# Mutating a minibinder against shikimate kinase

Target, shikimate kinase: MNIVLLGYMGSGKSAIGKFLAKNTDLDFLDLDSFIEEKEGKTIREIFSDHGEVYFRKKETTYLKEVLETERKKIISLGGGTPCYGNNMDLILEATDHVFYLKASIETLIGRLEKEKEQRPLIKDLNKEELPEFIQKHLFERNFYYLRAKHIINVDKKSIETLSGEIQSLLV

Starting binder: QEEIILTEKDKELVRKRIKKYEKEGKKKPLSYPLLGRYLYLKLILEKGTADKDVFEYFVKLVPREEQ

Backbone model:
């Protein structure tokens, strides 16, 4: 059984995934970290050295590898992973346990203002540019995210509550 | 509040746009933004429901994208 968590940056995928893994005795895997480990470079370095097309091809290769492994695990995806190639189709074909961790625009802005220096897509955006960028960028990505089997609203909920909601939807 | 049930008029709009994207996709592969819209439209037509905010905003986009 593979459990896949997806959603926009700032939705809490890694925090929720790690907590869920601890409570379910499943391994936790962050796909972006897996790619960095396999390539021996950060994703930023991969983009700089080889470009986005190269990264997206590698991302699909590693996604397939992770989905095909028989070990039970919780997989946290990068925000862009579902949105490129046939990756969302691969995810949905591999497991029914696909969860979109959906945060409101308001929640995302609040979280990402605190984190923007660590996130290349938004680090150079000023206070007025950030909300507009998030709205436009999320709008297009939502068409992929909303294909998930389960949509979990994360607003104003504790990690404990969210983990419980996810667990209740596992068969 | 997060999901709406599609009326028959909503479904007719969705079917029309699916055909538009299918026609464009025969000419050249859809860009990932357009492909995402197409795949979501197929999903909501099958389900009979859609995310309220996405569908309402998407309905407002049609006139601008077709201009």
């Amino acid at each position: 059984m593979n459990i896949v968590l997806l959603g926009y940056m700032g939705s809490g995928k890694s925090a929720i995934g790690k907590f869920l893994a601890k409570n379910t005795d499943l391994d936790f895997l962050d796909l972006d970290s897996f790619i960095e480990e396999k390539e021996g470079k950060t994703i930023r370095e991969i983009f700089s050295d080889h470009g986005e097309v190269y990264f997206r091809k590698k991302e699909t290769t590693y996604l397939k590898e992770v989905l095909e492994t028989e070990r039970k695990k919780i997989i946290s995806l990068g925000g862009g992973t579902p949105c490129y190639g046939n990756n969302m189709d691969l995810i949905l074909e591999a497991t029914d346990h696909v969860f979109y961790l959906k945060a409101s625009i308001e929640t995302l802005i609040g979280r990402l203002e605190k984190e923007k220096e660590q996130r290349p897509l938004i680090k150079d955006l000023n206070k007025e540019e950030l909300p507009e960028f998030i709205q436009k960028h999320l709008f297009e990505r939502n068409f992929y995210y909303l294909r998930a089997k389960h949509i979990i609203n994360v607003d104003k909920k504790s990690i404990e509550t969210l983990s419980g909601e996810i667990q209740s939807l596992l068969v | 509040q997060e999901e709406i049930i599609l009326t028959e008029k909503d479904k007719e709009l969705v079917r029309k746009r699916i055909k538009k994207y299918e026609k464009e996709g025969k000419k050249k592969p859809l860009s990932y933004p357009l492909l995402g819209r197409y795949l979501y439209l197929k999903l909501i037509l099958e389900k009979g429901t859609a995310d309220k905010d996405v569908f309402e905003y998407f309905v407002k986009l049609v006139p601008r994208e077709e201009q």

All structures and binding effects described here are computed, not measured.

## L43M/D53S

L43M/D53S appears, in the prediction, to impair binding. In the starting binder, which serves as the baseline, L43 in helix 2 rests against target R147, while D53 in helix 3 has no lasting contact. The mutant cannot be placed reliably on the target, so its contacts offer no explanation, and the baseline stands.

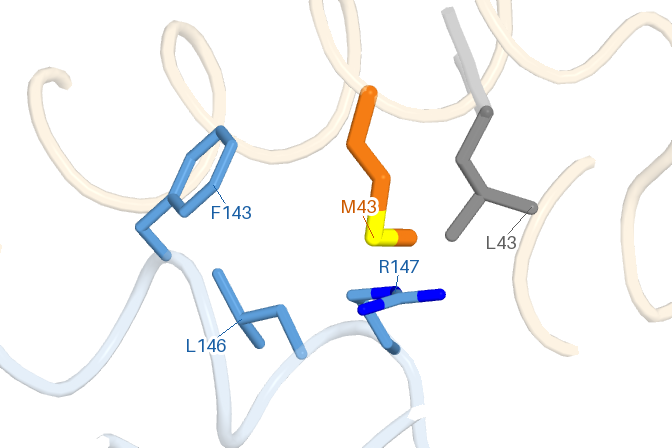
L43M near target F143, L146 and R147, with the old side chain in gray, the new one in orange and target residues in blue. Throughout, dashed lines are the polar contacts of just the one model drawn; the text follows the consensus of the predictions, so the two can differ.

## Y40I/F58Y

The computed verdict on Y40I/F58Y is destabilizing for binding, and the pair is dropped. Binder Y40 in helix 2 and F58 in helix 3 both meet target F143, with Y40 also reaching L146. The mutant's position is uncertain. Removing one ring and adding a hydroxyl to the other may disturb this nonpolar cluster.

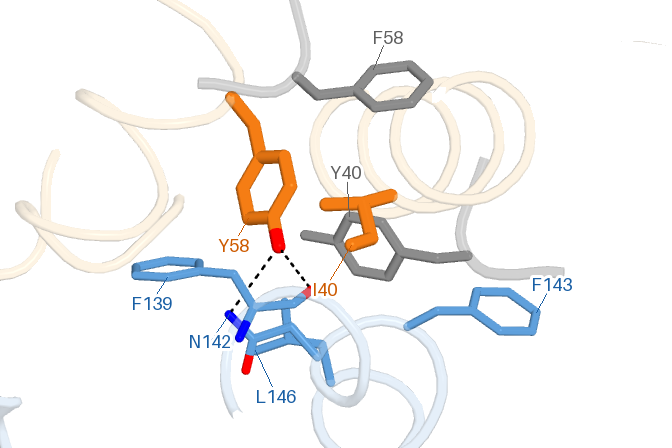
Y40I/F58Y with target F139, N142, F143 and L146.

## Y32G/P33Y

Predicted binding after Y32G/P33Y is reduced. Binder Y32 in helix 2 lies against target Y84 and G85 and hydrogen-bonds to the G85 backbone, while binder P33 only grazes target E140. Gaining a glycine and losing a proline may loosen the helix, besides removing the Y32 ring. No clear binding mode emerges, and neither mutation is kept.

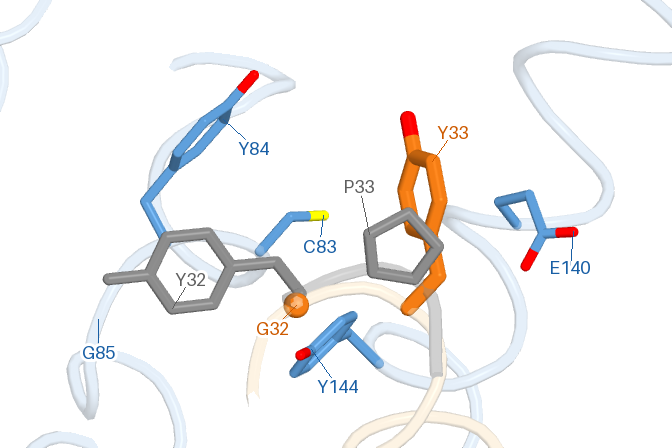
Y32G/P33Y with target C83, Y84, G85, E140 and Y144.

## L39Q/D51M

For binding, L39Q/D51M is modelled as harmful. Binder L39 in helix 2 touches target R147, and binder D51 in strand 2 forms a salt bridge with target K102 and contacts L146. Glutamine makes the first site polar, and methionine removes the charge from the second. Either could account for the poorly defined complex, and the baseline is unchanged.

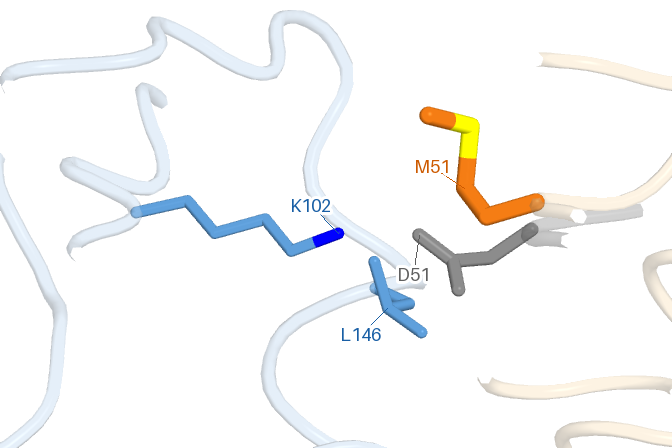
D51M overlaid on the baseline pose, with target K102 and L146.

## D51T/Y57M

D51T/Y57M is expected to impair binding and is set aside. Threonine cannot reproduce the ion pair between binder D51 and target K102, and methionine replaces the helix 3 ring that leans on target F139. Both losses are plausible causes, but the mutant has no dependable placement in which to examine them.

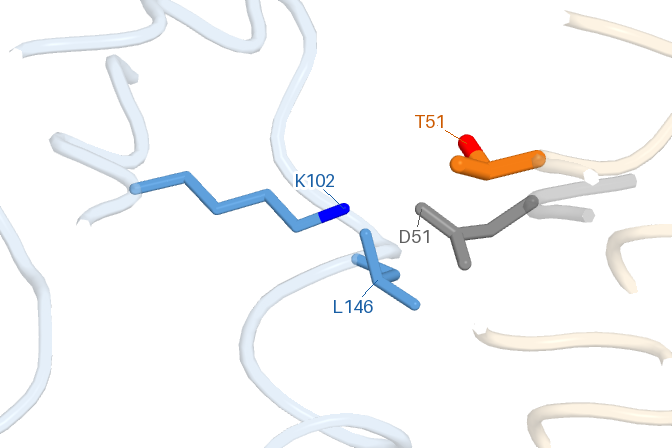
D51T overlaid on the baseline pose, with target K102 and L146.

## L39F/Y57F

The mutant L39F/Y57F is computed to destabilize binding. Binder position 39, beside target R147, grows bulkier, while position 57, against target F139, keeps its ring but loses its hydroxyl. Although both changes look conservative, the binder's orientation becomes uncertain and the cause is unresolved. Neither is carried forward.

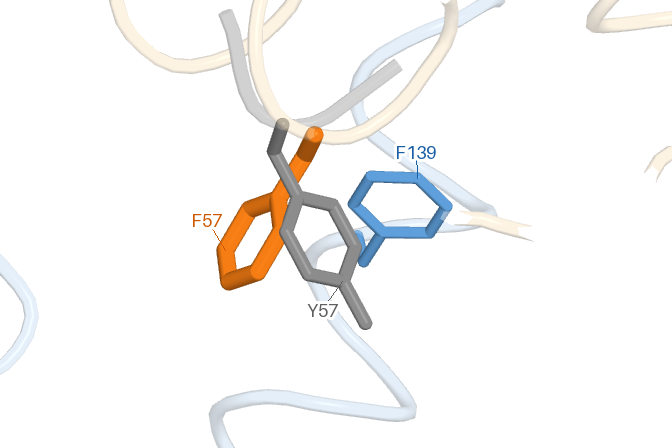
Y57F beside target F139.

## L35F/Y40H

Modelled binding after L35F/Y40H is weaker, so the baseline holds. Binder L35 in helix 2 only brushes target Y144, whereas Y40 covers target F143 and L146. The smaller, more polar histidine may cover them less well, or phenylalanine may crowd its surroundings. Without a trustworthy structure of the complex, these remain conjectures.

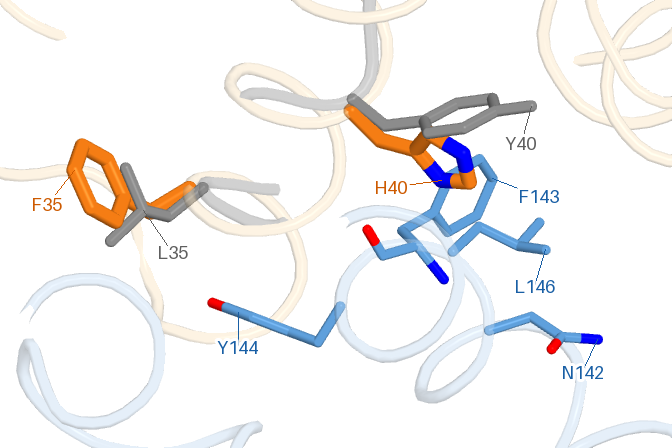
L35F/Y40H overlaid on the baseline pose, with target N142, F143, Y144 and L146.

## E2K/Y32D

For binding, E2K/Y32D is predicted to be harmful. Binder E2, in the N-terminal loop, hydrogen-bonds to target N153, and lysine reverses its charge. Aspartate puts a short, charged group where binder Y32 lies along target Y84 and G85, probably a poor substitute for a broad ring. The mutant finds no clear seat and is discarded.

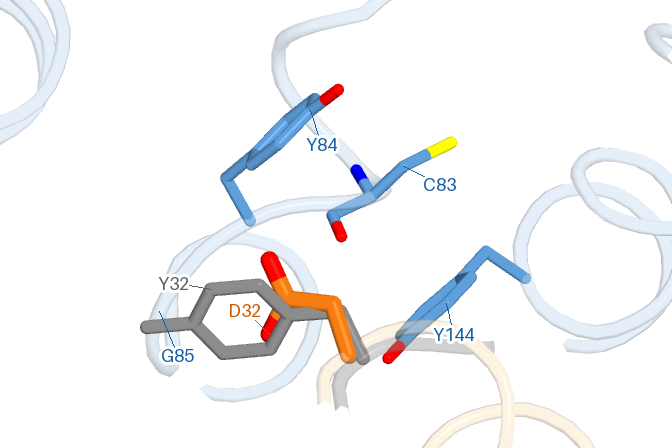
Y32D overlaid on the baseline pose, with target C83, Y84, G85 and Y144.

## Y32S/R37H

Y32S/R37H appears to impair computed binding. Serine removes the ring beside target Y84. In helix 2, binder R37 pairs with target E140 and lies against F143, roles that a shorter, mostly neutral histidine is unlikely to fill. The mutant's contacts cannot be established, and both mutations are dropped.

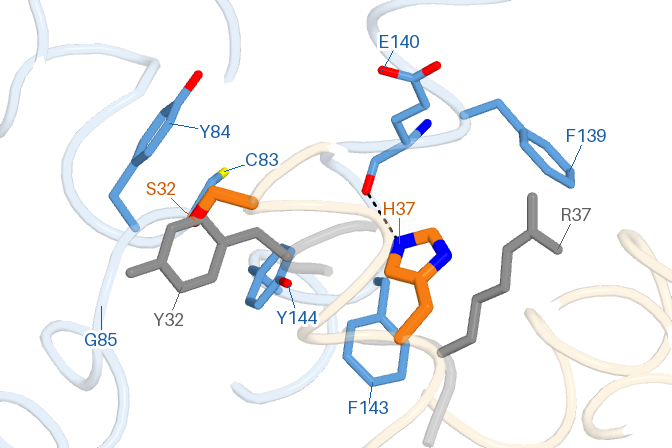
Y32S/R37H with target Y84, G85, E140, F143 and their neighbors.

## R37M/Y40F

The predicted verdict on R37M/Y40F is destabilizing for binding. Both new side chains retain nonpolar surface that could meet target F143, but the charge facing target E140 and the hydroxyl of binder Y40 are gone. The arrangement is too uncertain to show which loss matters, and the baseline remains.

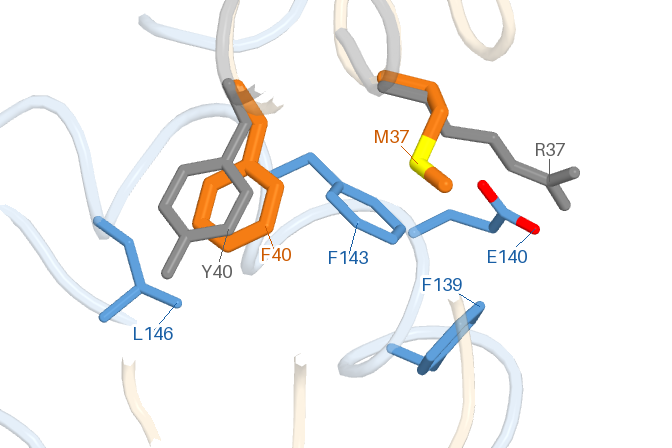
R37M/Y40F overlaid on the baseline pose, with target F139, E140, F143 and L146.

## G36V/Y57F

Binding after G36V/Y57F is predicted to fall. The backbone of binder G36 in helix 2 hydrogen-bonds to target Y144, a close approach that a branched valine might obstruct. Binder Y57 also loses its hydroxyl near target F139, so valine cannot be singled out. The mutant lacks a well-defined pose and is not retained.

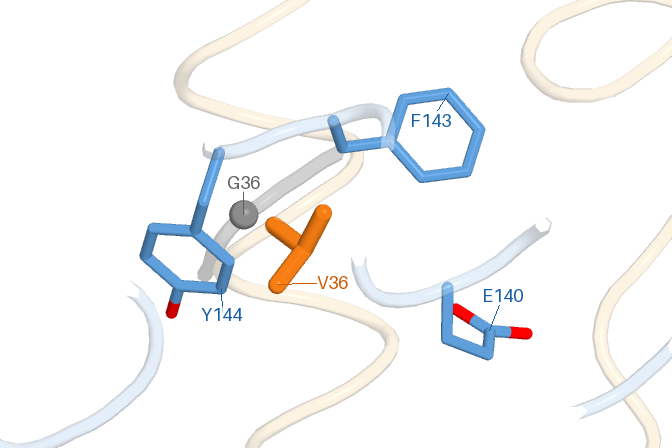
G36V overlaid on the baseline pose, with target E140, F143 and Y144.

## Y32H/D51E

For binding, Y32H/D51E is predicted to be highly beneficial, and it becomes the baseline. Binder H32 stays against target Y84 but exchanges hydrogen bonds to G85 and Y144 for one to the backbone of C83, which it also touches. Binder E51 keeps the salt bridge with target K102 and now lies along that residue.

The whole binder shifts. Its Q1 gains contacts with target K102 and A103, including a hydrogen bond to the K102 backbone, while binder G36, R37 and L39 release target Y144, F143 and R147, respectively. A compact hydrogen-bonding ring and a longer acid may together suit this new seating, but their contributions cannot be separated.

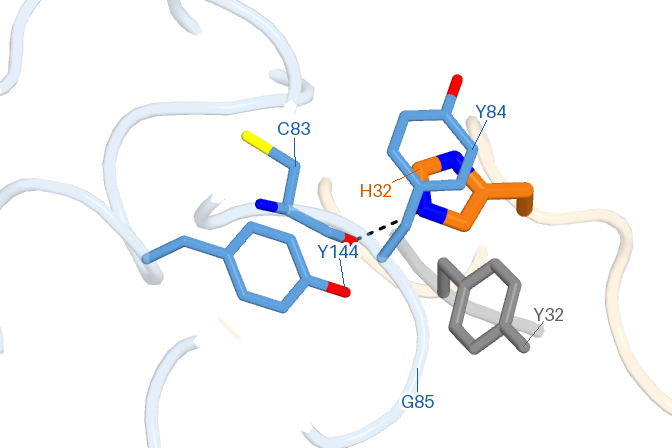
Y32H with target C83, Y84, G85 and Y144.

## Y40W/R64D

Y40W/R64D is expected to impair binding severely and is rejected. In the new baseline, binder Y40 meets target F139 and N142, and the binder's loop residue R64 pairs with target E132. W40 sits on target F143 and L146 instead, and D64, now carrying the same charge as E132, has no stable partner.

The binder moves, losing the Q1 contacts with target K102 and A103 and regaining starting contacts with F143 and Y144. The larger ring, the lost salt bridge or both may drive this apparent reversion.

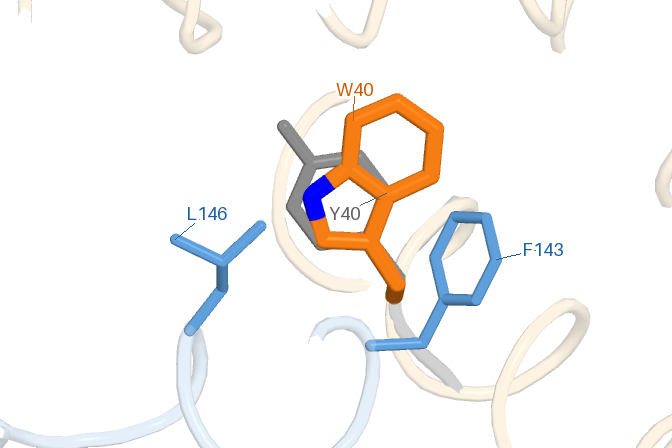
Y40W with target F143 and L146, the baseline binder overlaid on the mutant's pose.

## L43M/D53S on the Y32H/D51E background

Here the computed verdict on L43M/D53S is strongly destabilizing for binding. Binder L43 now rests on target F143 and L146, while D53 touches target I105 and hydrogen-bonds through its backbone to Q135. Either mutation could therefore disturb a contact, though the mutant cannot be positioned well enough to tell. The baseline stays.

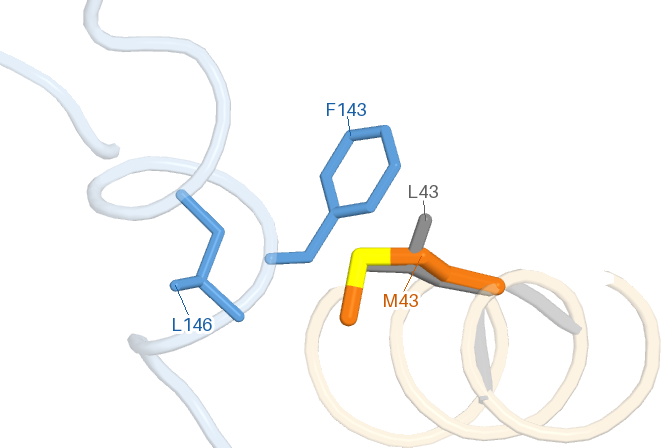
L43M overlaid on the baseline pose, with target F143 and L146.

## L43M/V59L

Predicted binding after L43M/V59L is improved, and both mutations join the baseline. The flexible, nonpolar M43 keeps leucine's partners, target F143 and L146. Binder position 59 in helix 3 makes no persistent target contact before or after. Binder K60 takes over from R64 in pairing with target E132, and E51 keeps its salt bridge to target K102 but loses the accompanying packing.

These contacts do not clearly explain the gain. Comparison with L43M/D53S suggests that D53S is the liability there, unless V59L is compensating for the methionine here.

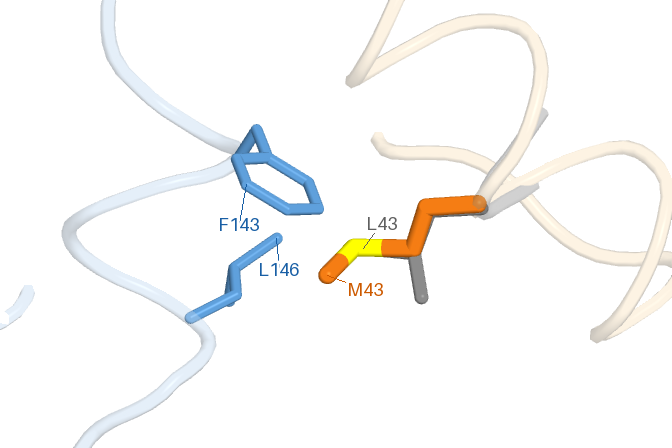
L43M with target F143 and L146.

## V54L/Y57R

For binding, V54L/Y57R is modelled as very harmful and is not kept. In helix 3, binder V54 fits against target L138 and F139, and Y57 spans target E132, Q135, K136 and F139. R57 retains only F139, while the larger L54 meets target F139, N142, F143 and L146.

As the binder shifts, H32 loses its hydrogen bond to target C83, Q1 loses packing against target K102 and S104, and starting contacts with target F143 and Y144 return. A small nonpolar side chain beside a broad ring probably fits this patch better.

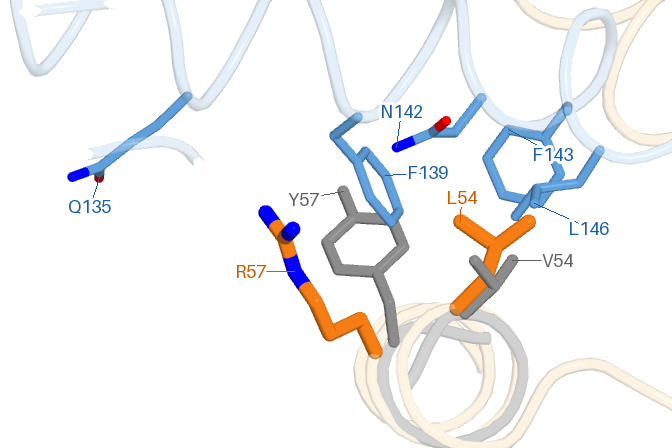
V54L/Y57R with target Q135, F139, N142, F143 and L146, the baseline binder overlaid on the mutant's pose.

## R37Q/L39K

R37Q/L39K appears to have essentially no effect on predicted binding, and the baseline is retained. Binder Q37 still touches target F139 and E140. It gives up the salt bridge to E140 but also removes a positive charge near target K136, effects that may cancel. Binder K39 loses target Y144 yet keeps F143, presumably through the nonpolar stem of its side chain.

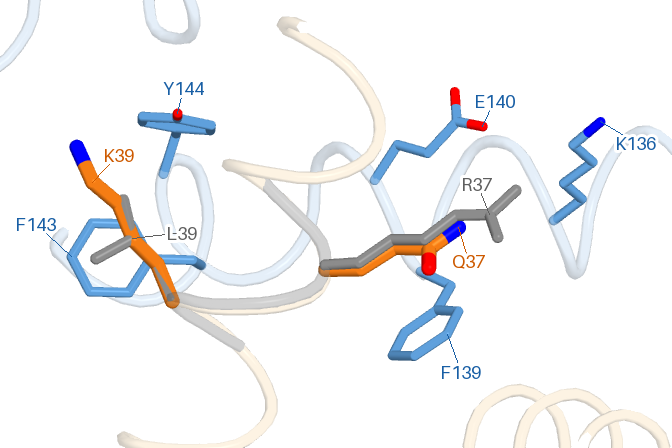
R37Q/L39K with target K136, F139, E140, F143 and Y144.

## R37Q/E51D

The computed verdict on R37Q/E51D is roughly neutral for binding, and neither mutation is adopted. Binder Q37 makes the same trade as before. The shorter D51 still pairs with target K102 and adds a hydrogen bond to N142, while binder Y40 gains contact with target L146. In this setting, either acid seems adequate at position 51.

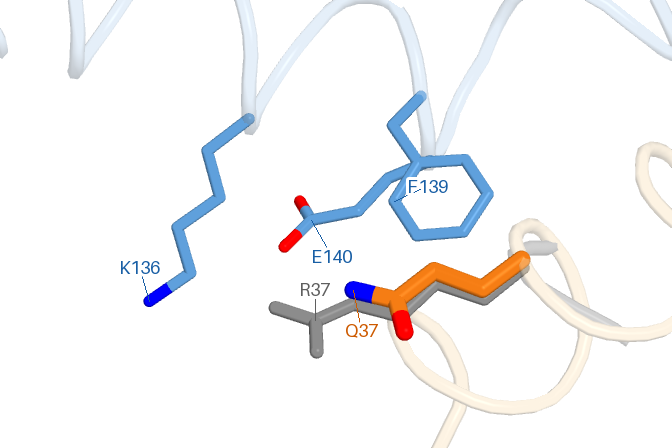
R37Q with target K136, F139 and E140.

## The resulting binder

The best design by prediction carries Y32H/L43M/D51E/V59L. It is expected to bind far better than the starting binder, and its interface is modelled with confidence.

Final binder: QEEIILTEKDKELVRKRIKKYEKEGKKKPLSHPLLGRYLYLKMILEKGTAEKDVFEYFLKLVPREEQ

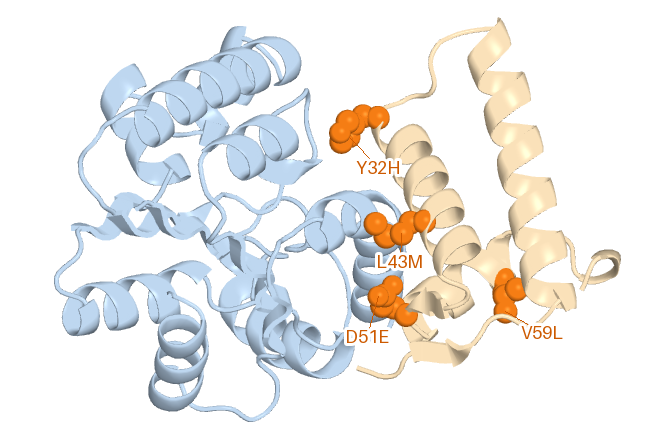
The final complex, with the target in pale blue, the binder in pale orange and the Y32H/L43M/D51E/V59L side chains as orange spheres.

## What the target wants from a binder

The predictions favor nonpolar coverage of the target's helical surface around F139, F143 and L146. Binder R37, Y40, L41, V54, Y57 and F58 gather around target F139, with a compact side chain at 54 and tyrosines at 40 and 57. Binder L39 and M43 extend the coverage to target F143 with aliphatic surface.

Around this core, the favored design places polar groups. Binder H32 hydrogen-bonds to target C83 and Y84, and Q1 to target K102 and N153. An acid at binder position 51 pairs with target K102, and a basic residue, K60, with target E132. Binder D53 sits by target I105 and Q135 and seems worth preserving. On this background, glutamine at 37 is tolerated together with either lysine at 39 or aspartate at 51.

The predictions most strongly disfavor Y40W/R64D, V54L/Y57R and L43M/D53S, which displace the binder or leave its position undefined. On the starting binder, they also disfavor the pairs that neutralize position 51 or put glycine, serine or aspartate at 32. Every mutant changes two residues, so preferences at single positions remain inferences, and they may depend on how the binder sits.